A nanobody against a DUF3791 domain-containing protein from Prevotellaceae

The site on this Prevotellaceae DUF3791 domain-containing protein posed a problem of mixed chemistry. Its largely helical surface set hydrophobic side chains beside both acidic and basic ones, so a binder had to cover nonpolar atoms without leaving nearby charges stripped of water and unpaired.

Target sequence: MSKQVMDRIEYLVLLVAEFAAHNRVSEAKAYRYLNQYGALALCDKHYNVMHTLSVEENIQTLREYCQRRGGNL

Starting nanobody: QVQLQESGGGLVQAGGSLKLSCTASGLTLEYFGMGWFRQIARKKREFVASISSKDGRTNYLDSVKGRFIISRDDAKNTLYLQMNSLKPEDTAVYYCAAADLPFALTDEEDYDYWGQGTQVTVSS

Structure prediction before any mutation:
């Protein structure tokens, strides 16, 4: 597995866990929510920008993105 | 469906000015980082200007800095590019672009939605 693929996986794993913690939901619920509203796809497409932001800025970006698409977390 | 529609292009003499507009439908500009790119014939599309939705920060291609001004009117769902002191080298098709991220991004690959383009021709 390439370093680049491992870095992306580690980023996504961290992001789901942090989103879950910030919203006080399980990681499984956070994953399903982020996936439902396209936020996992957003992070994948925009990895080069997103992984350079702070955890707090990542979480806020995802929250706003999901909310404008109908999410309530 | 997201649509970005550019207007305001045309023929202008060197030293002149034009103001481009880009009206969005299917998205609310307020949430999107916005940018202008241009393509000179047979060349790679190049970044011109971008503006953040969060704080209004801007980025400019060095060769247009001080001559071009990007702005946005979120109430009209419209992006603008005021182009002053135009040079023949500015001749290109100008494209409006929007990113799902709210930042003033400079790489073409960071933009998710694109307009059809408007031709700007600067005669000497």
């Amino acid at each position: 597995m390439s370093k680049q693929v491992m870095d992306r996986i580690e980023y996504l794993v961290l992001l789901v866990a942090e989103f879950a913690a910030h919203n006080r939901v399980s990681e499984a619920k956070a994953y399903r929510y982020l996936n439902q509203y396209g936020a996992l796809a957003l992070c994948d497409k925009h990895y080069n920008v997103m992984h350079t932001l702070s955890v707090e800025e990542n979480i806020q970006t995802l929250r706003e993105y999901c909310q404008r698409r109908g999410g309530n977390l | 469906q997201v649509q970005l529609q550019e207007s305001g292009g045309g023929l202008v003499q060197a030293g002149g000015s034009l103001k481009l507009s880009c009206t969005a439908s299917g998205l609310t500009l307020e949430y999107f980082g916005m940018g202008w790119f241009r393509q000179i014939a047979r060349k790679k599309r190049e970044f011109v200007a971008s503006i953040s939705s969060k704080d209004g920060r801007t980025n400019y291609l060095d060769s247009v800095k001080g001559r071009f001004i990007i702005s946005r009117d979120d109430a009209k769902n419209t992006l603008y590019l005021q182009m002053n002191s135009l040079k023949p080298e500015d001749t290109a098709v100008y494209y409006c672009a929007a990113a799902d991220l709210p930042f003033a991004l400079t790489d073409e690959e960071d933009y998710d939605y694109w307009g059809q383009g408007t031709q700007v021709t600067v005669s000497s």

Residues are numbered sequentially along each chain, without an antibody numbering scheme. All structures here were computer models, and the effects on binding were predictions drawn from them, not measurements.

At the start, the nanobody's CDR3 supplied most of the contacts. Its L101 lay against target L42, H46, V49 and M50, F103 against L53 and E57, and L105 against V49. Binder D100 rested on L42 and Y65 and held R68 by a salt bridge and a backbone hydrogen bond, while D112 paired with K45 and hydrogen-bonded to H46. From CDR1, Y31 leaned on target R68, and from CDR2, K54 formed a salt bridge with E64. Each step made replacements in the incumbent, the best design up to that point, and was compared with it.

Step 1. D100L + D110T, both in CDR3, ranked worse than the starting design. Leucine at 100 still met target L42 but gave up Y65 and both polar links to R68. Position 110 only grazed target H46 and V49, as either aspartate or threonine. The loss of the arginine's charged partner was therefore the likelier cause.

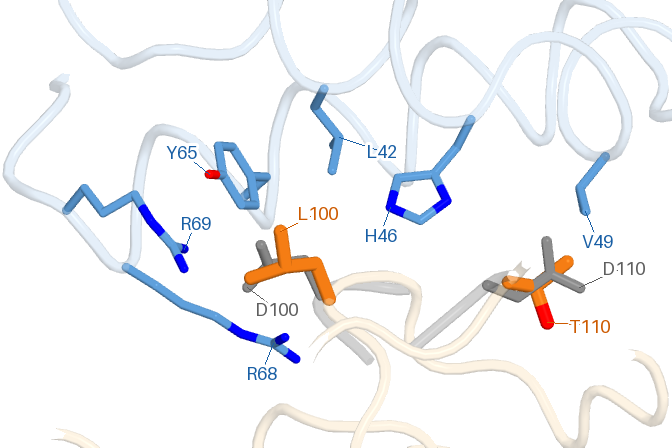
D100L + D110T near target L42, H46, Y65 and R68, with old side chains in gray, new ones in orange and target residues in blue. Only one of the repeated predictions is pictured each time, with dashes for its possible hydrogen bonds; the discussion ignores those that don't recur across predictions.

Step 2. Y31D + L101Q sharply reduced predicted binding. The variant could not be placed reliably on the target, so its contacts were unknown. An aromatic ring had been removed from beside target R68, and a polar amide had replaced the leucine facing L42, V49 and M50. Either could have been costly.

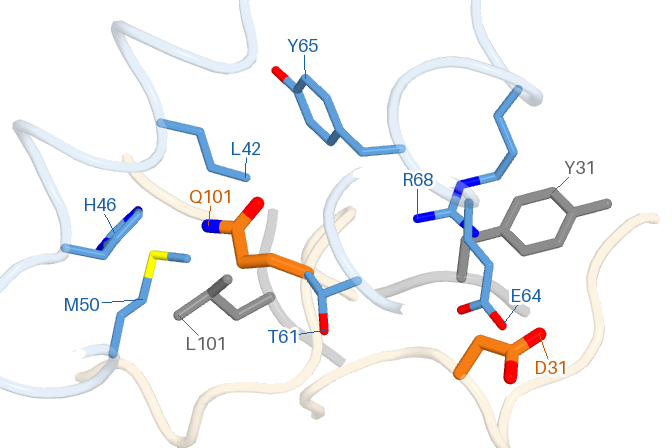
Y31D + L101Q with target L42, H46, M50, E64 and R68.

Step 3. F32H + K54R ranked better and became the incumbent. In CDR2, arginine kept the salt bridge to target E64, lay along Q60 and added a hydrogen bond to T61. Its broad guanidinium group can serve more partners than a lysine amine, which plausibly explained the gain. Position 32 in CDR1 only brushed target R68 before and after, although its share was not isolated.

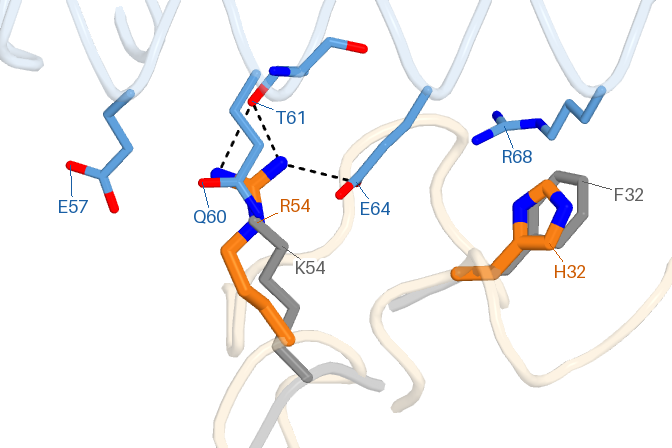
F32H + K54R with target Q60, T61, E64 and R68.

Step 4. R54T + F103Y underperformed in silico by a wide margin. The short threonine lost all the arginine's contacts with target Q60, T61 and E64. Tyrosine at 103 stayed on L53 and hydrogen-bonded to T61 but no longer lay against E57, and binder D100 lost its backbone bond to R68. Dismantling the polar network at 54 seemed the main liability.

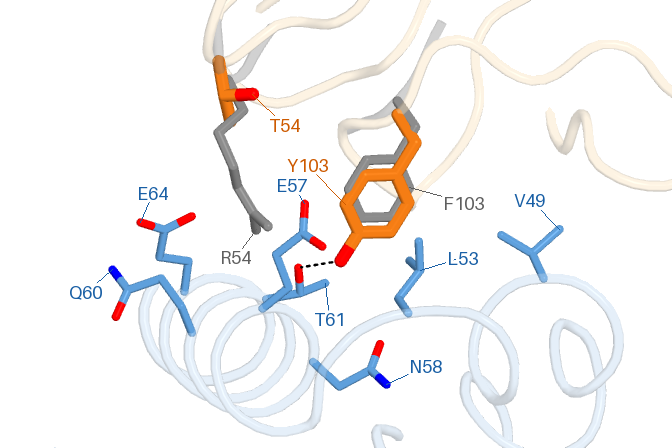
R54T + F103Y with target L53, E57, Q60, T61 and E64.

Step 5. For L101D + F103K, the predicted effect was strongly negative, and no dependable binding geometry emerged. These CDR3 positions had covered the target's nonpolar stretch of L42, V49, M50 and L53. Charged groups there would presumably shed water with little compensation.

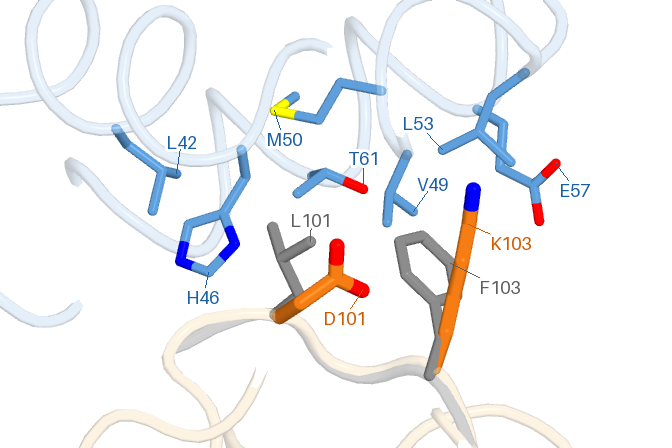
L101D + F103K laid onto the earlier design's pose, with target L42, V49, M50, L53 and E57.

Step 6. L105V + D112F ranked far worse, again leaving the arrangement of the complex uncertain. Valine shortened the CDR3 side chain that had reached target V49. Phenylalanine could reproduce neither the aspartate's salt bridge to K45 nor its hydrogen bond to H46, which offered one possible explanation.

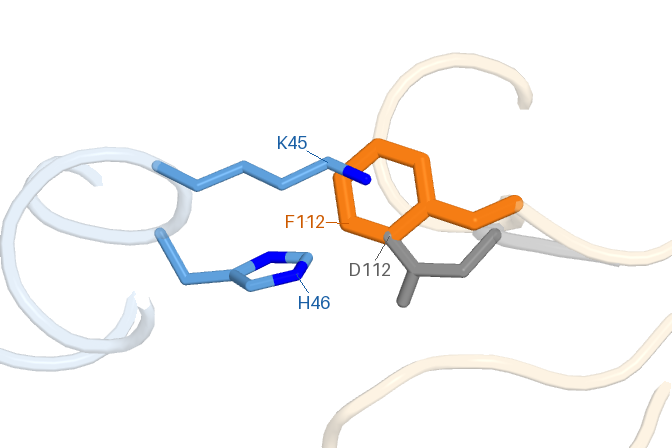
D112F laid onto the earlier design's pose, with target K45 and H46.

Step 7. With L101V + D110L, predicted binding was greatly improved, and both replacements were carried forward. The smaller valine kept target L42 and H46 while releasing V49 and M50. Leucine at 110 settled against K45 and H46, where aspartate had made only glancing contact, probably using the nonpolar stem of the lysine and the face of the histidine. Elsewhere, binder Y31 gained contact with E64, R54 with E57 and F103 with M50, while L105 eased off V49 and D112 lost its bond to H46. The benefit may have come from this broad resettling, and could not be assigned to either replacement alone.

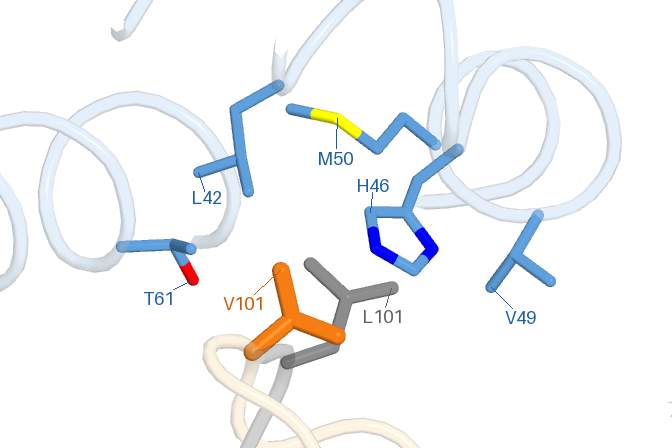
L101V with target L42, H46, V49 and M50.

Step 8. E109L + L110F ranked worse than the new incumbent. Position 109 in CDR3 stayed at the fringe of target K45, and phenylalanine at 110 met K45 and H46 just as leucine had. The contacts did not explain the decline, though a rigid ring may have fitted less comfortably.

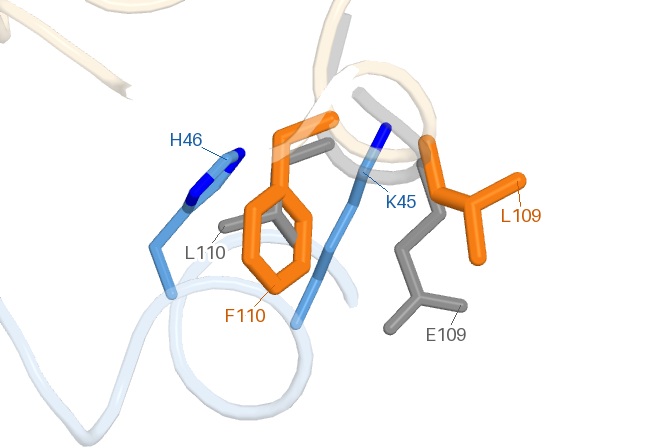
E109L + L110F with target K45 and H46.

Step 9. L105V + D112T reduced predicted binding. Position 105 was by now peripheral, and valine still skimmed target V49. Threonine at 112 exchanged the salt bridge to K45 for a neutral hydrogen bond. Together with step 6, this suggested that the lysine favored an acidic partner, although L105V was present both times.

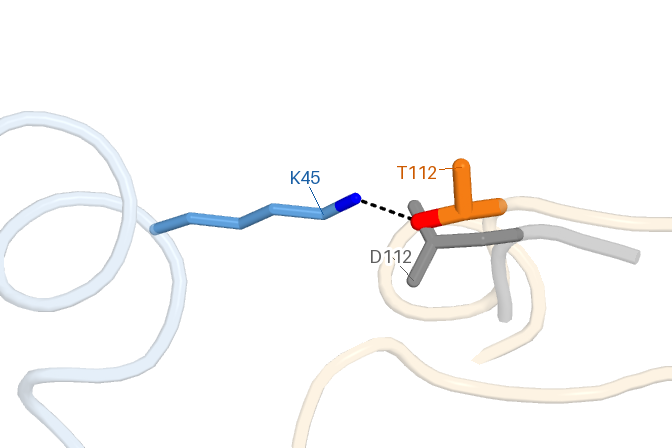
D112T with target K45.

Step 10. R57L + E109L left predicted binding essentially unchanged, and the incumbent was retained. Binder position 57 in CDR2 had no lasting contact with the target in either form, and 109 remained marginal to K45. The apparent tolerance of E109L pointed to L110F as the more probable cost in step 8.

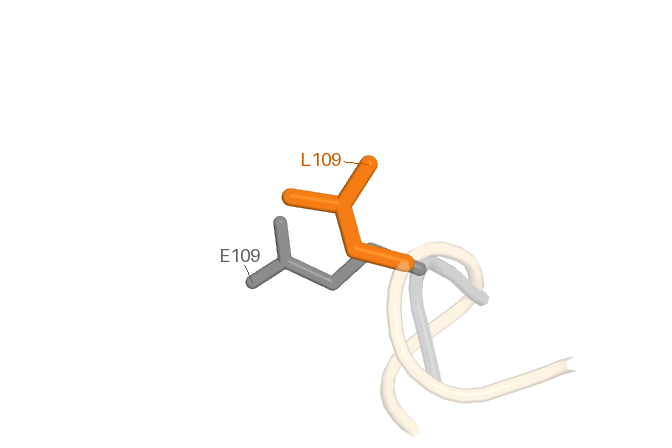
E109L, with no target residue close enough to be drawn.

Step 11. The predicted effect of R57Y + P102Q was strongly negative. Binder position 57 still stood clear of the target. In CDR3, proline had rested against target T61, and glutamine hydrogen-bonded to it instead, while binder R54 lost its own bond to T61 and its packing against E57. Glutamine may have displaced the arginine, or the loop may have needed proline's rigidity.

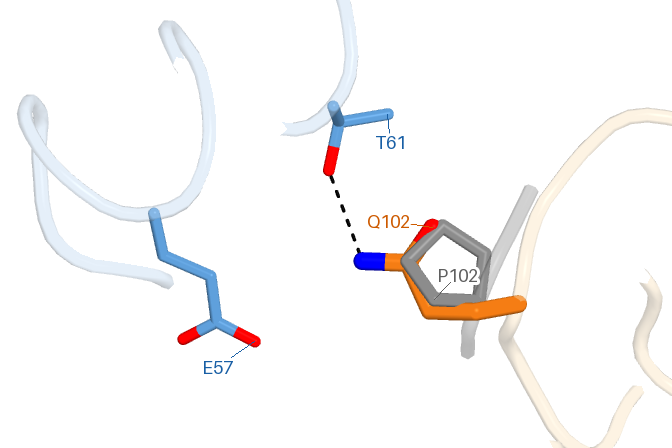
P102Q with target E57 and T61.

Step 12. R57S + D112W underperformed in silico. Serine made no persistent contact, and tryptophan abandoned target K45 for a faint touch on R69. Binder D100 took up K45 and H46 but lost Y65 and its backbone bond to R68, while Y31 left E64 and F103 gained T61. The lysine thus found another acid, apparently at the expense of other contacts.

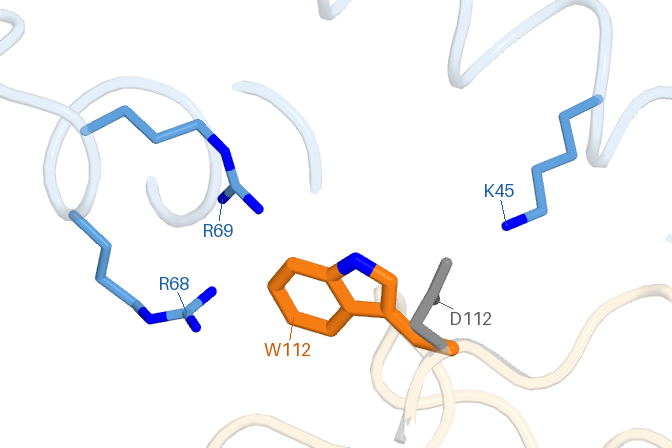
D112W with target K45, R68 and R69.

Step 13. F103I + L105P ranked far worse. Isoleucine kept target V49 and L53 but lost M50, proline withdrew from the interface, and the nanobody sat differently on the site. Binder R54 lost its links to T61 and E64, and Y31 left R68. New salt bridges from D100 to R68 and R69, and a hydrogen bond from R54 to Q60, evidently did not compensate. Either the missing ring or the constrained backbone could have caused the movement.

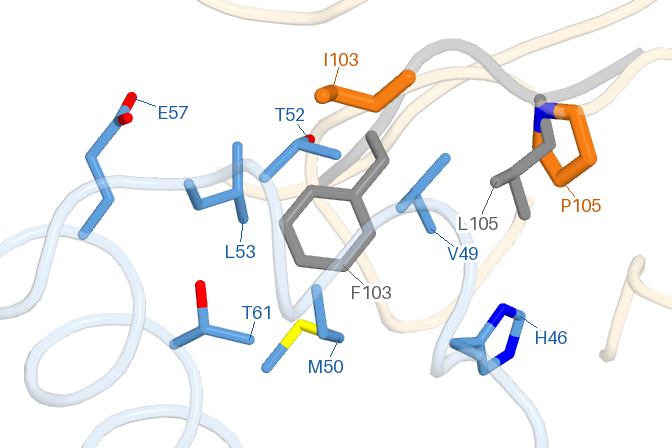
F103I + L105P with target H46, V49, M50 and L53.

Step 14. Predicted binding was reduced by Y31W + E109I. The larger CDR1 ring lay against target E64 and R68 as tyrosine had, position 109 still hardly reached K45, and binder D100 even gained a salt bridge to R69. Nothing in these contacts accounted for the result.

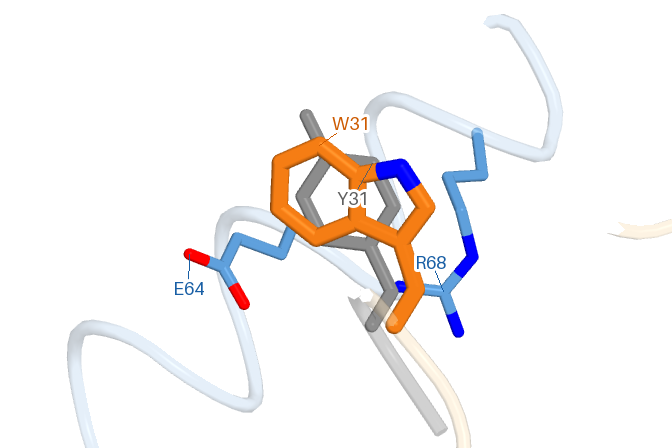
Y31W with target E64 and R68.

Step 15. R54I + F103L underperformed severely in silico, yielding no trustworthy model of the complex. Isoleucine could not supply the arginine's bonds to target T61, E64 and the backbone of E57. Leucine remained hydrophobic but offered less surface than phenylalanine to V49, M50 and L53. Both changes removed plausible supports.

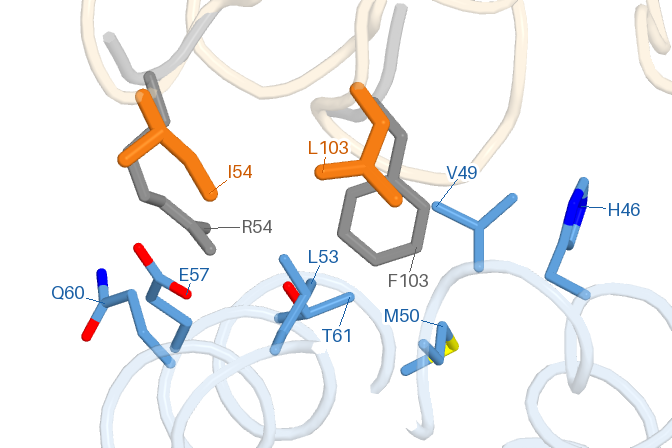
R54I + F103L with target V49, M50, L53, E57 and T61.

Step 16. Y31H + P102N greatly reduced predicted binding. Histidine only grazed target E64 and R68, and asparagine scarcely reached T61. Binder F103 gained contact with H46, but R54 came away from E57. As in step 11, replacing the proline coincided with a loosened R54, suggesting that it helped to organize this region.

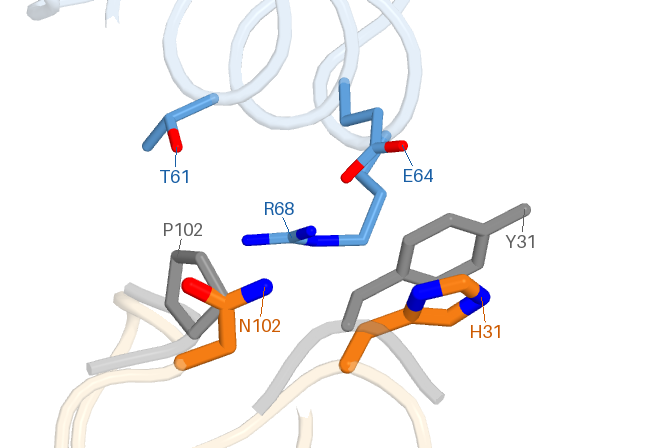
Y31H + P102N with target T61, E64 and R68.

Step 17. A99T + F103Y outperformed the incumbent in silico and was kept. Threonine at 99 in CDR3 came just within reach of target H46. Tyrosine retained V49 and L53, gave up M50, lay against E57 and hydrogen-bonded to both E57 and T61, while binder D100 regained its salt bridge to R68. A ring tipped with a hydroxyl seemed well suited to this boundary between nonpolar and polar surface. The same tyrosine had appeared in step 4, supporting R54T as the liability there, although the surrounding sequence also differed.

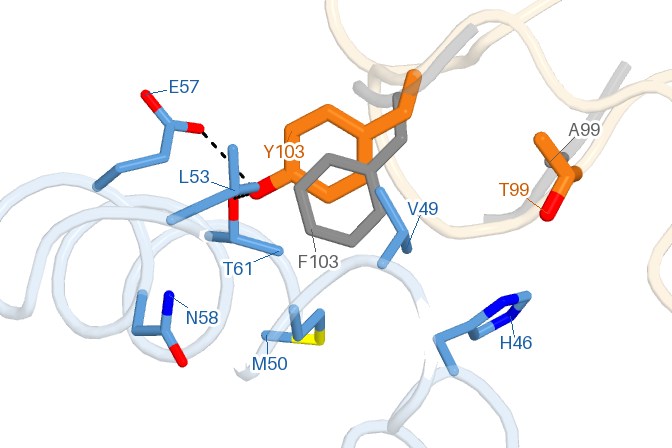
A99T + F103Y with target H46, V49, L53, E57 and T61.

The best design overall carried F32H + K54R + A99T + L101V + F103Y + D110L. It ranked far better than the start, and its interface was predicted with confidence.

Final nanobody: QVQLQESGGGLVQAGGSLKLSCTASGLTLEYHGMGWFRQIARKKREFVASISSRDGRTNYLDSVKGRFIISRDDAKNTLYLQMNSLKPEDTAVYYCAATDVPYALTDEELYDYWGQGTQVTVSS

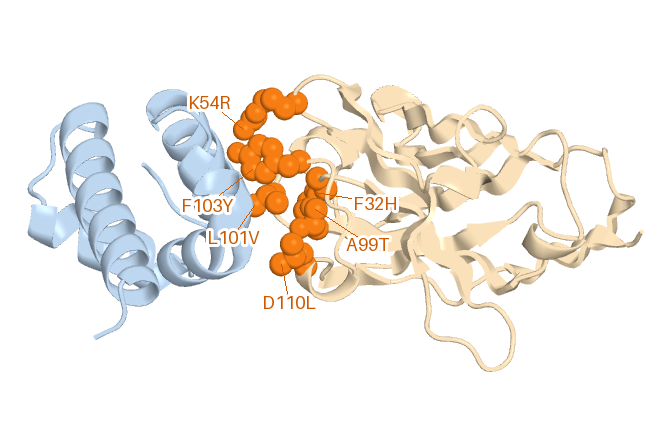
The whole final complex, with the target in pale blue, the binder in pale orange and side chains that differ from the start as orange spheres.

The predictions favored a hydrophobic CDR3 surface bordered by matched charges. On the binder, this meant a compact nonpolar residue at 101 against target L42 and H46, leucine at 110 against K45 and H46, and an aromatic ring at 103 over V49 and L53, best as a tyrosine reaching E57 and T61. Around these, the favored design had arginine at 54 for target E57, Q60, T61 and E64, and aspartates at 100 and 112 for R68 and K45. Proline at 102 against T61 and tyrosine at 31 beside E64 were best left in place.

Because replacements came in pairs, these preferences remained inferences. The predictions argued against polar or charged residues at 101, nonaromatic ones at 103, removal of the charges at 54, 100 or 112, and loss of the proline. Larger rings at 31 and 110 brought no predicted benefit, and binder positions 57 and 109 offered little to gain.